The target was DNA-directed RNA polymerase subunit Rpo8 from Caldisphaera.

Target sequence: MINIEAEVKEIIQSKLQGAKIVNASNGNTQIYFDLVQDMIKISEKDKIQIVIDENKPENLDIYDFCGHGYLVKPEEESRITILSLWGIIFQFEPPLGLKENTKYYLCLRKI

Starting antibody Fv, with heavy (HC) and light (LC) chains each numbered sequentially: VH: EVQLVQSGAEVKKPGESLKISCKGSGYSLTFNAIGWVRQMPGKGLEWMGFIKFLDLETNYAPSFQGQVTISADKSISTAYLQWSSLKASDTAMYYCARMPSKFTLLFFLSWGQGTLVTVSS VL: DIQMTQSPSSLSASVGDRVTITCRASQSINDWLAWYQQKPGKAPKLLIYAADYLKSGVPSRFSGSGSGTDFTLTISSLQPEDFATYYCQQYDSLPLTFGQGTKVEIK

Predicted structure:
């Protein structure tokens, strides 16, 4: 189980399909992810938690969003983690150490 | 905030080479692009090109293709703009600016302070 | 290449005035337009992108409108710190191009 708490640094709005891009960090990890309408309500300087695990979280109702998906590319190739959850992309630097061909839950909440 | 800090002003002669830098601080530029913009004295803004930090892919404005080289060093969050042989007409302010790298969002979120390049005999 | 034409090239206004600056593209750029403010001796600053999205931290007296070829930047009540040169920029297609700028001066 990976648990990352970070601060929202920047939110960039797009007119296409209601998509936004979020940049968050905690000084050790940089997180860059797609935000689609109704996924989570956050603003700059809000704190968020991301939990990543092969196993389904027992307490799903505390999270604003949960997805289930795979690495897009080997971490050795990209030198980052790129996780796709039905086309919603989460990118992490440095790599989180996730395995290829393994399905991960990613859950996100405002804290 | 990501802050972009550019290298200091340069006074050069025609024919000399030059490499100026743009360093990001606050957090990594890996998920961004850096664009370069020229402003000639008393003139408007001209896009020169950009580099994506993730894969180091470059794109140049046609009028600058072959005239300058854009590069980056990801390990130190730094982009570069380089001339092999300066001309007097290269006298200008040069800005770097941070760009999103998703959804074809090719606009300039935040800007460095500028580097004045003066090329004269 | 898409040419961006701003009007007027300059204007004089007083504090409290409503100021309108226009930007016209030589072909449709949908909504892919940004506005920048540049004060003398300073770097440009992003105000608005995607025609009408206000950048975080920019005062609400700034607004953008338009789509296709005709775009407008409006300052509802001009403040002393708003005397600057304003640029539009299209990002519909490469090469990226700026308008020639509009200088807003004190009357």
């Amino acid at each position: 189980m990976i648990n990352i708490e970070a601060e929202v640094k920047e939110i960039i709005q797009s007119k296409l399909q209601g998509a936004k891009i979020v940049n968050a960090s905690n000084g050790n990890t940089q997180i860059y992810f797609d935000l689609v309408q109704d996924m989570i309500k956050i603003s700059e300087k809000d704190k968020i938690q991301i939990v990543i695990d092969e196993n389904k979280p027992e307490n799903l109702d505390i999270y604003d969003f949960c997805g289930h998906g795979y690495l897009v590319k080997p971490e050795e190739e990209s030198r980052i983690t790129i996780l796709s959850l039905w086309g919603i992309i989460f990118q992490f630097e440095p790599p989180l150490g996730l395995k290829e061909n393994t399905k991960y839950y990613l859950c996100l909440r405002k804290i | 905030e990501v802050q972009l800090v550019q290298s200091g002003a340069e006074v050069k002669k025609p024919g000399e080479s030059l490499k100026i830098s743009c360093k990001g601080s606050g957090y990594s530029l890996t998920f961004n692009a850096i664009g370069w913009v020229r402003q000639m004295p008393g003139k408007g803004l001209e896009w020169m090109g950009f580099i994506k930090f993730l894969d180091l892919e470059t794109n140049y404005a046609p009028s600058f293709q072959g005239q300058v080289t854009i590069s980056a060093d990801k390990s130190i969050s730094t982009a570069y703009l380089q001339w092999s042989s300066l001309k007097a007409s290269d006298t200008a302010m040069y800005y770097c600016a941070r760009m999103p790298s998703k959804f074809t969002l090719l606009f300039f979120l935040s800007w460095g302070q500028g580097t004045l390049v003066t090329v004269s005999s | 290449d898409i040419q961006m034409t701003q009007s007027p090239s300059s204007l004089s206004a007083s504090v409290g005035d409503r100021v309108t600056i226009t930007c016209r593209a030589s072909q449709s750029i949908n909504d892919w337009l940004a506005w920048y403010q540049q004060k003398p001796g300073k770097a440009p600053k992003l105000l608005i992108y995607a025609a009408d999205y206000l950048k975080s931290g920019v005062p609400s007296r700034f607004s953008g409108s338009g789509s296709g070829t005709d775009f407008t930047l409006t300052i509802s009540s001009l403040q002393p710190e708003d005397f600057a040169t304003y640029y539009c920029q299209q990002y519909d297609s490469l090469p990226l191009t700026f308008g020639q700028g509009t200088k807003v001066e004190i009357k």

Every structure and binding outcome here came from prediction, and nothing was measured.

Given HC Y27P+P100R with LC K55N, the model expected diminished binding in round 1. HC Y27, in CDR-H1, had rested against target K9, N23 and Q30, and proline kept none of this. HC R100, in CDR-H3, formed a salt bridge with target E10, but the pose shifted and HC S28 and T30 lost their hydrogen bonds to target E93. Those losses may have outweighed the new bridge, and the starting design remained the template.

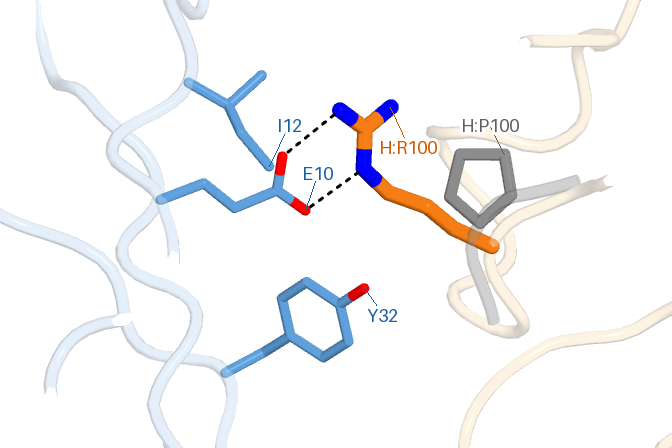
HC P100R near target E10, I12 and Y32, with the old binder laid onto the new pose (old side chain gray, new orange, target blue). Only one of the repeated predictions is pictured each time, with dashes for its possible hydrogen bonds; some don't hold up in repeat predictions, and the text doesn't count them.

On a quick pass, round 2's HC Y27N+K102R seemed binding-neutral in the prediction. HC N27 gave up the tyrosine's contacts. In CDR-H3, HC R102 preserved the lysine's salt bridge to target D34 and its contact with I21, while trading target Y32 for I89. The tyrosine at HC 27 thus looked dispensable, though neither swap was kept.

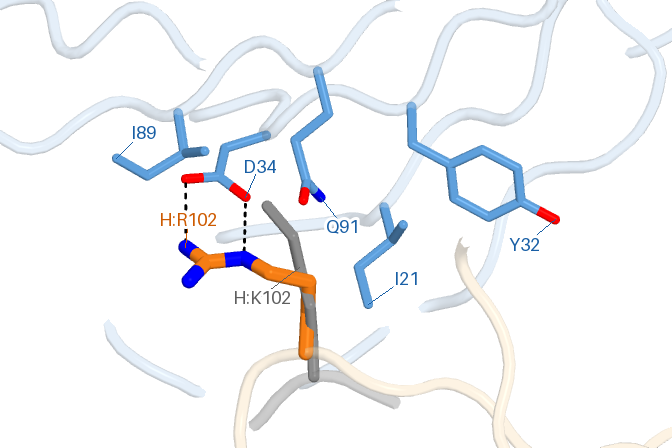
HC K102R with target I21, Y32, D34, I89 and Q91.

According to the prediction, HC Y27F+S28L+N32D made the binder worse at holding the target in round 3. Neither HC F27 nor HC D32 settled against the target. HC L28 still reached target E93 but had no hydroxyl to hydrogen-bond with it, and HC F31 lost its backbone bond to target Y32. Weaker polar anchoring of CDR-H1 was a plausible cause.

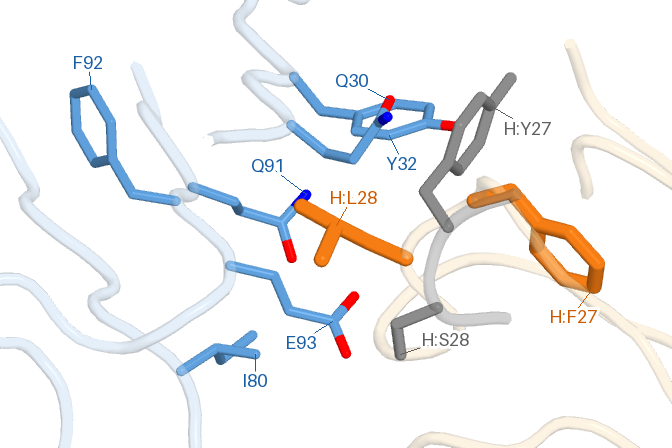
HC Y27F+S28L near target Q30, Y32 and E93, with the old binder laid onto the new pose.

Relative to the template, round 4's HC Y27E+L109F gave a poorer predicted binder. HC E27 hydrogen-bonded to target N23 and still met Q30, but left K9 despite their opposite charges. In CDR-H3, HC F109 lay against target I12 as leucine had, so its extra bulk reached no new partner. HC K102 also slipped off target Y32.

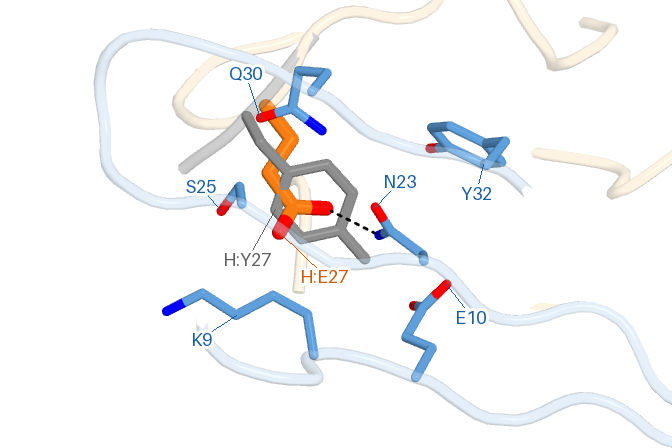
HC Y27E among target K9, E10, N23 and Q30.

In round 5, modelled engagement of the target by the HC Y27W+F107Y variant waned. HC W27 covered target N23 and Q30 but not K9, and HC Y107 only grazed target I12, like the phenylalanine before it. HC F31 lost its backbone bond to target Y32, and LC Y49 came off target I12. The larger side chains may have disturbed the fit nearby.

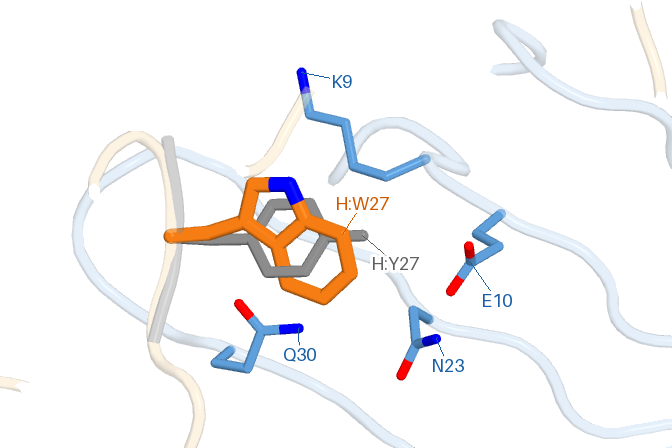
HC Y27W beside target K9, E10, N23 and Q30.

Given HC K102E with LC K55Y, the model expected improved binding in round 6, and this became the template. HC E102 stayed against target I21 but gave up the lysine's salt bridge to D34 and its contact with Y32. LC Y55, in CDR-L2, only brushed target E10 and I12, while HC T104 gained contact with target K15. These contacts did not readily explain the gain, and neither swap could be credited alone.

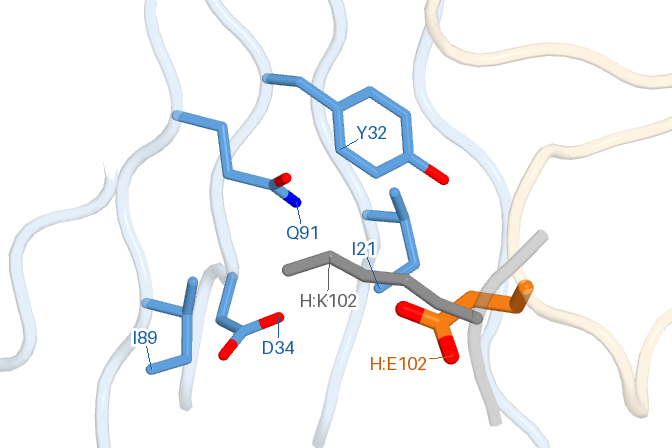
HC K102E with target I21, Y32 and D34.

A quick computational pass on round 7's HC Y27Q+L105E suggested no real change in binding. HC Q27 skimmed target K9 and Q30, where tyrosine had sat firmly. In CDR-H3, HC E105 retained leucine's contact with target S14 and added a hydrogen bond to the K15 backbone. Gain and loss may have cancelled, and the template stood.

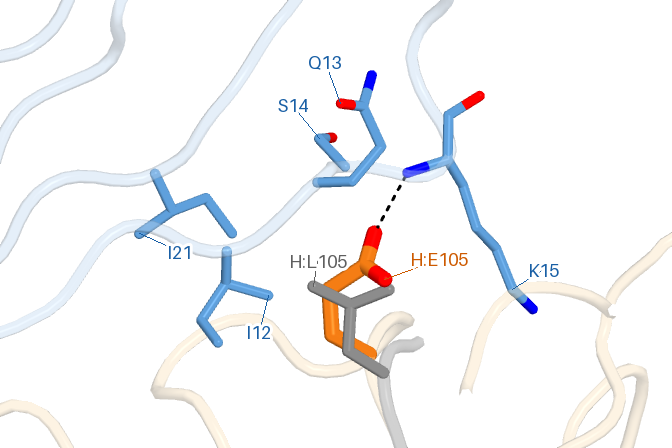
HC L105E beside target Q13, S14 and K15.

According to the prediction, round 8's HC Y27Q with LC D31E+W32Y made the binder better at holding the target, and all were carried forward. This time HC Q27 lay against target K9 and hydrogen-bonded to Q30. In CDR-L1, the longer LC E31 reached target K15, which aspartate had missed in the template, while LC Y32 gave up tryptophan's contact there. LC D52 regained a salt bridge to target K15, and HC E102 bonded to target Y32. Since HC Y27Q had also appeared in a neutral round, the acids gathering around that lysine offered a plausible, though untested, explanation.

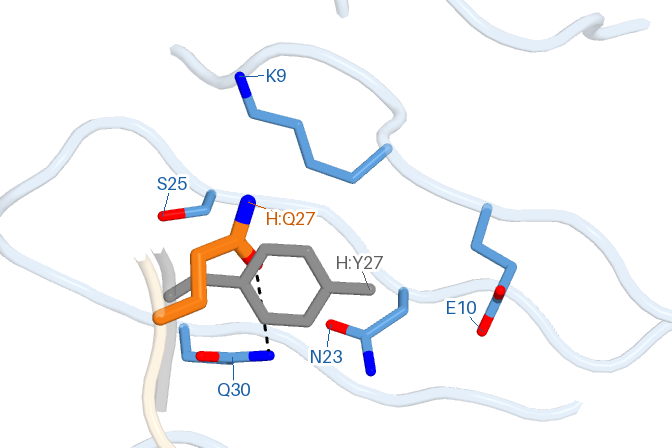
HC Y27Q among target K9, N23 and Q30.

Relative to the new template, LC Y49L+A50D made a far poorer predicted binder in round 9. The model could not place it reliably on the target. The framework residue LC Y49 had covered target I12 and Q13 and hydrogen-bonded to the Q13 backbone, while LC A50 had nestled against target K15. Leucine lacks the ring and hydroxyl, and aspartate may have fitted badly, but their effects could not be separated.

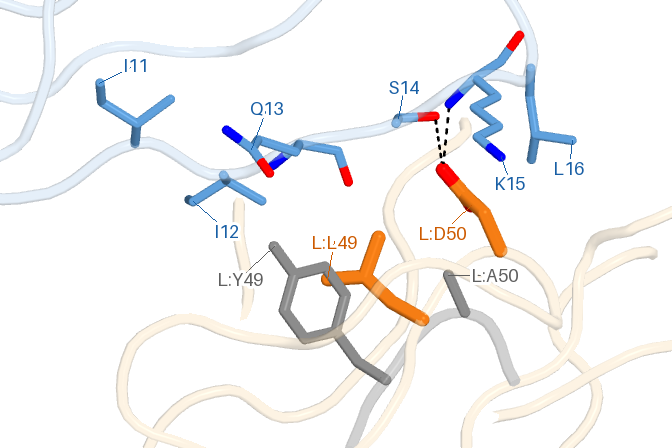
LC Y49L+A50D with target I12, Q13, S14 and K15.

Predicted engagement by round 10's LC E31R+Y53F variant weakened. LC R31 lost glutamate's contact with target K15, and LC F53, in CDR-L2, held target Q13 but let go of K15. The salt bridge from LC D52 also disappeared. Although HC T104 and LC Y32 picked up contacts with target K15, replacing a nearby acid with a positive charge probably suited that lysine poorly.

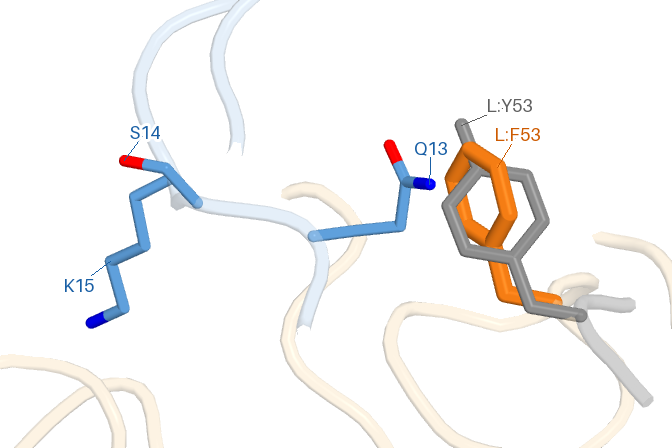
LC Y53F beside target Q13, S14 and K15.

Given HC S28G+L54W, the model expected greatly diminished binding in round 11. HC S28 had hydrogen-bonded to target E93 and, through its backbone, to Q30, whereas glycine made neither bond. In CDR-H2, HC W54 lost leucine's hydrophobic contact with target I80. A looser loop and an oversized ring could each have contributed.

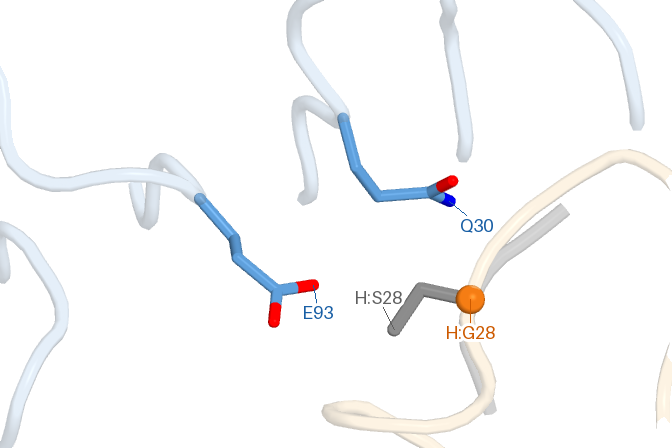
HC S28G near target Q30 and E93.

On a quick pass, round 12's HC L54M+F103D seemed to help predicted binding, and it became the template. HC M54 sat against target I80 as leucine had, and HC 103, in CDR-H3, had no lasting contact before or after. HC Q27 left target K9, and HC L105 left target I12. Methionine's flexibility or the removal of an idle hydrophobic ring may have helped, but the contacts did not show why.

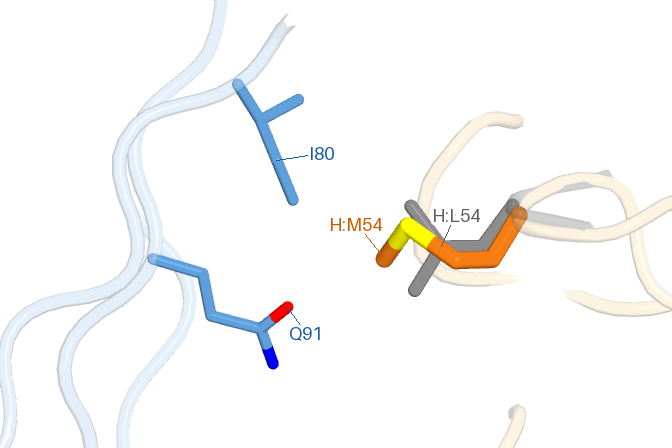
HC L54M beside target I80 and Q91.

According to the prediction, round 13's HC T30I+F107Q left the binder worse at holding the target. HC I30 still touched target E93 but could not replace threonine's hydrogen bond. HC S28 also lost its bond to that glutamate, as did HC S101 to target Y32. HC Q107 remained at the fringe of target I12, so the missing hydroxyl at HC 30 seemed the likelier cause.

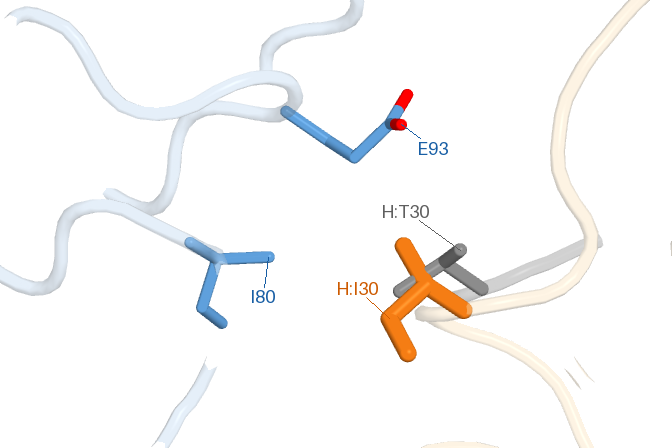
HC T30I near target I80 and E93.

Relative to the template, HC F31E with LC Y53F gave a much poorer predicted binder in round 14, docked in a different pose. HC F31 had lain across target Q30, Y32, Q91, F92 and E93, while glutamate ended up by target G18, A19 and K20. LC F53 also landed on another surface. LC Y53F had not relocated the binder in round 10, which pointed to HC F31E, a charge replacing a ring beside acidic target E93.

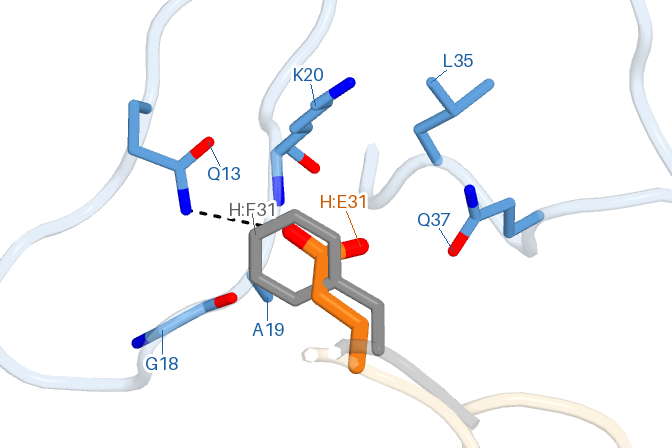
HC F31E near target G18, A19 and K20, with the old binder laid onto the new pose.

Modelled engagement by round 15's HC R98N+S101V with LC Y49Q fell sharply, and no dependable placement emerged. The swaps removed the groups behind HC R98's salt bridge to target E10, HC S101's hydrogen bond to target Y32, and LC Y49's cover over target I12 and Q13. Any might have mattered, though the failure to dock echoed round 9, which had also replaced LC Y49.

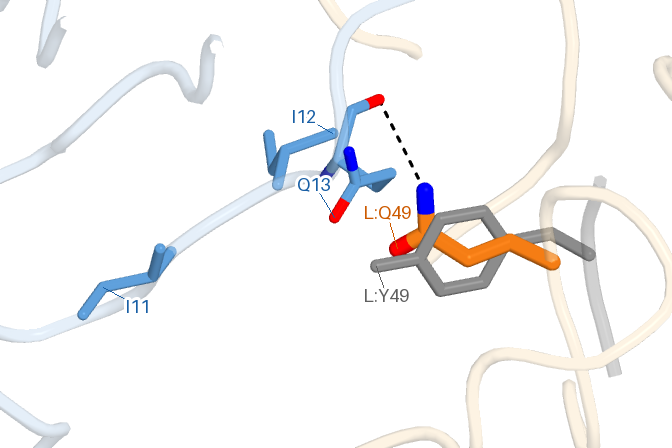
LC Y49Q with target I11, I12 and Q13.

Given HC S28R+L109V with LC A50W, the model expected essentially unaltered binding in round 16. HC R28 replaced serine's hydrogen bond to target E93 with a salt bridge and kept the backbone bond to Q30. LC W50 spread from target K15 across S14 and L16, while the shorter HC V109 largely withdrew from target I12. That retreat may have offset the added contacts, and the template stayed.

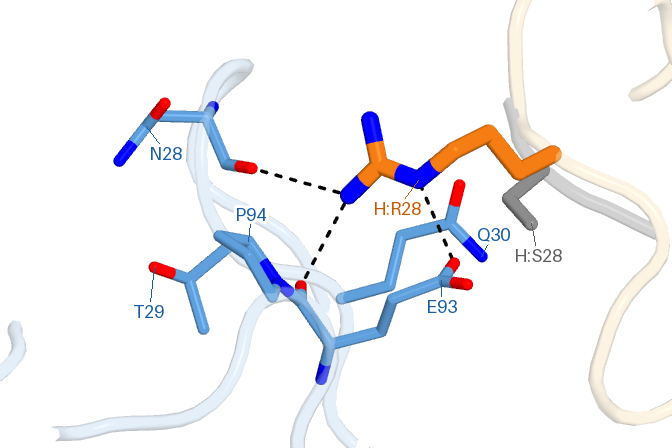
HC S28R among target N28, Q30 and E93.

A quick computational pass on round 17's HC S28H+M54I with LC A50V suggested that it hurt binding. HC H28 bonded to target E93 but lost the backbone bond to Q30, and HC I54 still met target I80. LC V50 lost alanine's contact with target K15, which also parted from LC E31 and D52, and HC T30 lost its bond to target E93. Loosening around both target residues probably explained the decline.

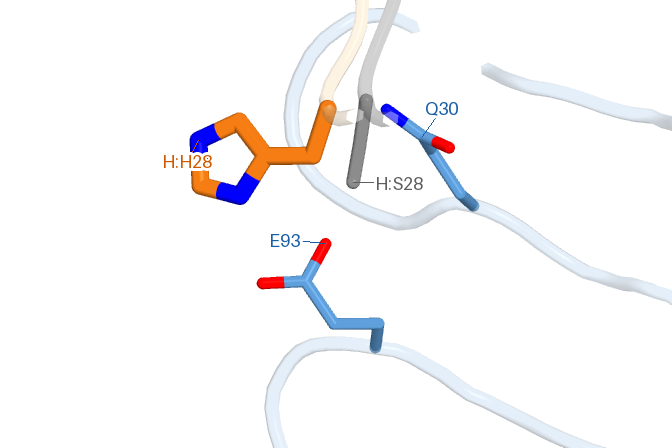
HC S28H beside target Q30 and E93.

The best design overall came from round 12, carrying HC Y27Q+L54M+K102E+F103D and LC D31E+W32Y+K55Y. It was predicted to bind far better than the start, with a confidently modelled interface.

Final sequence: VH: EVQLVQSGAEVKKPGESLKISCKGSGQSLTFNAIGWVRQMPGKGLEWMGFIKFMDLETNYAPSFQGQVTISADKSISTAYLQWSSLKASDTAMYYCARMPSEDTLLFFLSWGQGTLVTVSS VL: DIQMTQSPSSLSASVGDRVTITCRASQSINEYLAWYQQKPGKAPKLLIYAADYLYSGVPSRFSGSGSGTDFTLTISSLQPEDFATYYCQQYDSLPLTFGQGTKVEIK

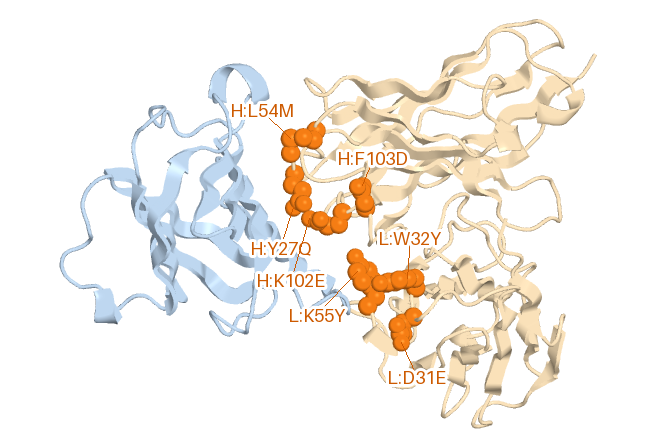
The final complex, with the target pale blue, the binder pale orange and side chains that differ from the start as orange spheres.

Although the swaps were always tested in groups, the predictions favored a consistent pattern. On the heavy chain, they favored an aromatic HC F31 across the target strands bearing Y32 and Q91, and hydrogen-bond donors at HC 28 and 30 for target E93. A neutral amide suited HC 27 beside target Q30, and methionine or leucine suited HC 54 against target I80. The best design also held target E10 with HC R98, I12 with HC L109, and Y32 with HC S101 and E102, the last tolerated despite its like charge near target D34.

On the light chain, they favored LC Y49 over target I12 and Q13, and acids at LC 31 and 52 around target K15, supported by LC A50 and Y53. LC Y55 and S56 supplied hydrogen bonds to target E10 and E44.

The predictions argued against replacing LC Y49, putting an acid at HC 31, removing the donors facing target E93, adding tryptophan at HC 54, or bringing positive charge toward target K15. Extra contacts alone did not ensure better predicted binding, and designs generally fared best with these anchors intact.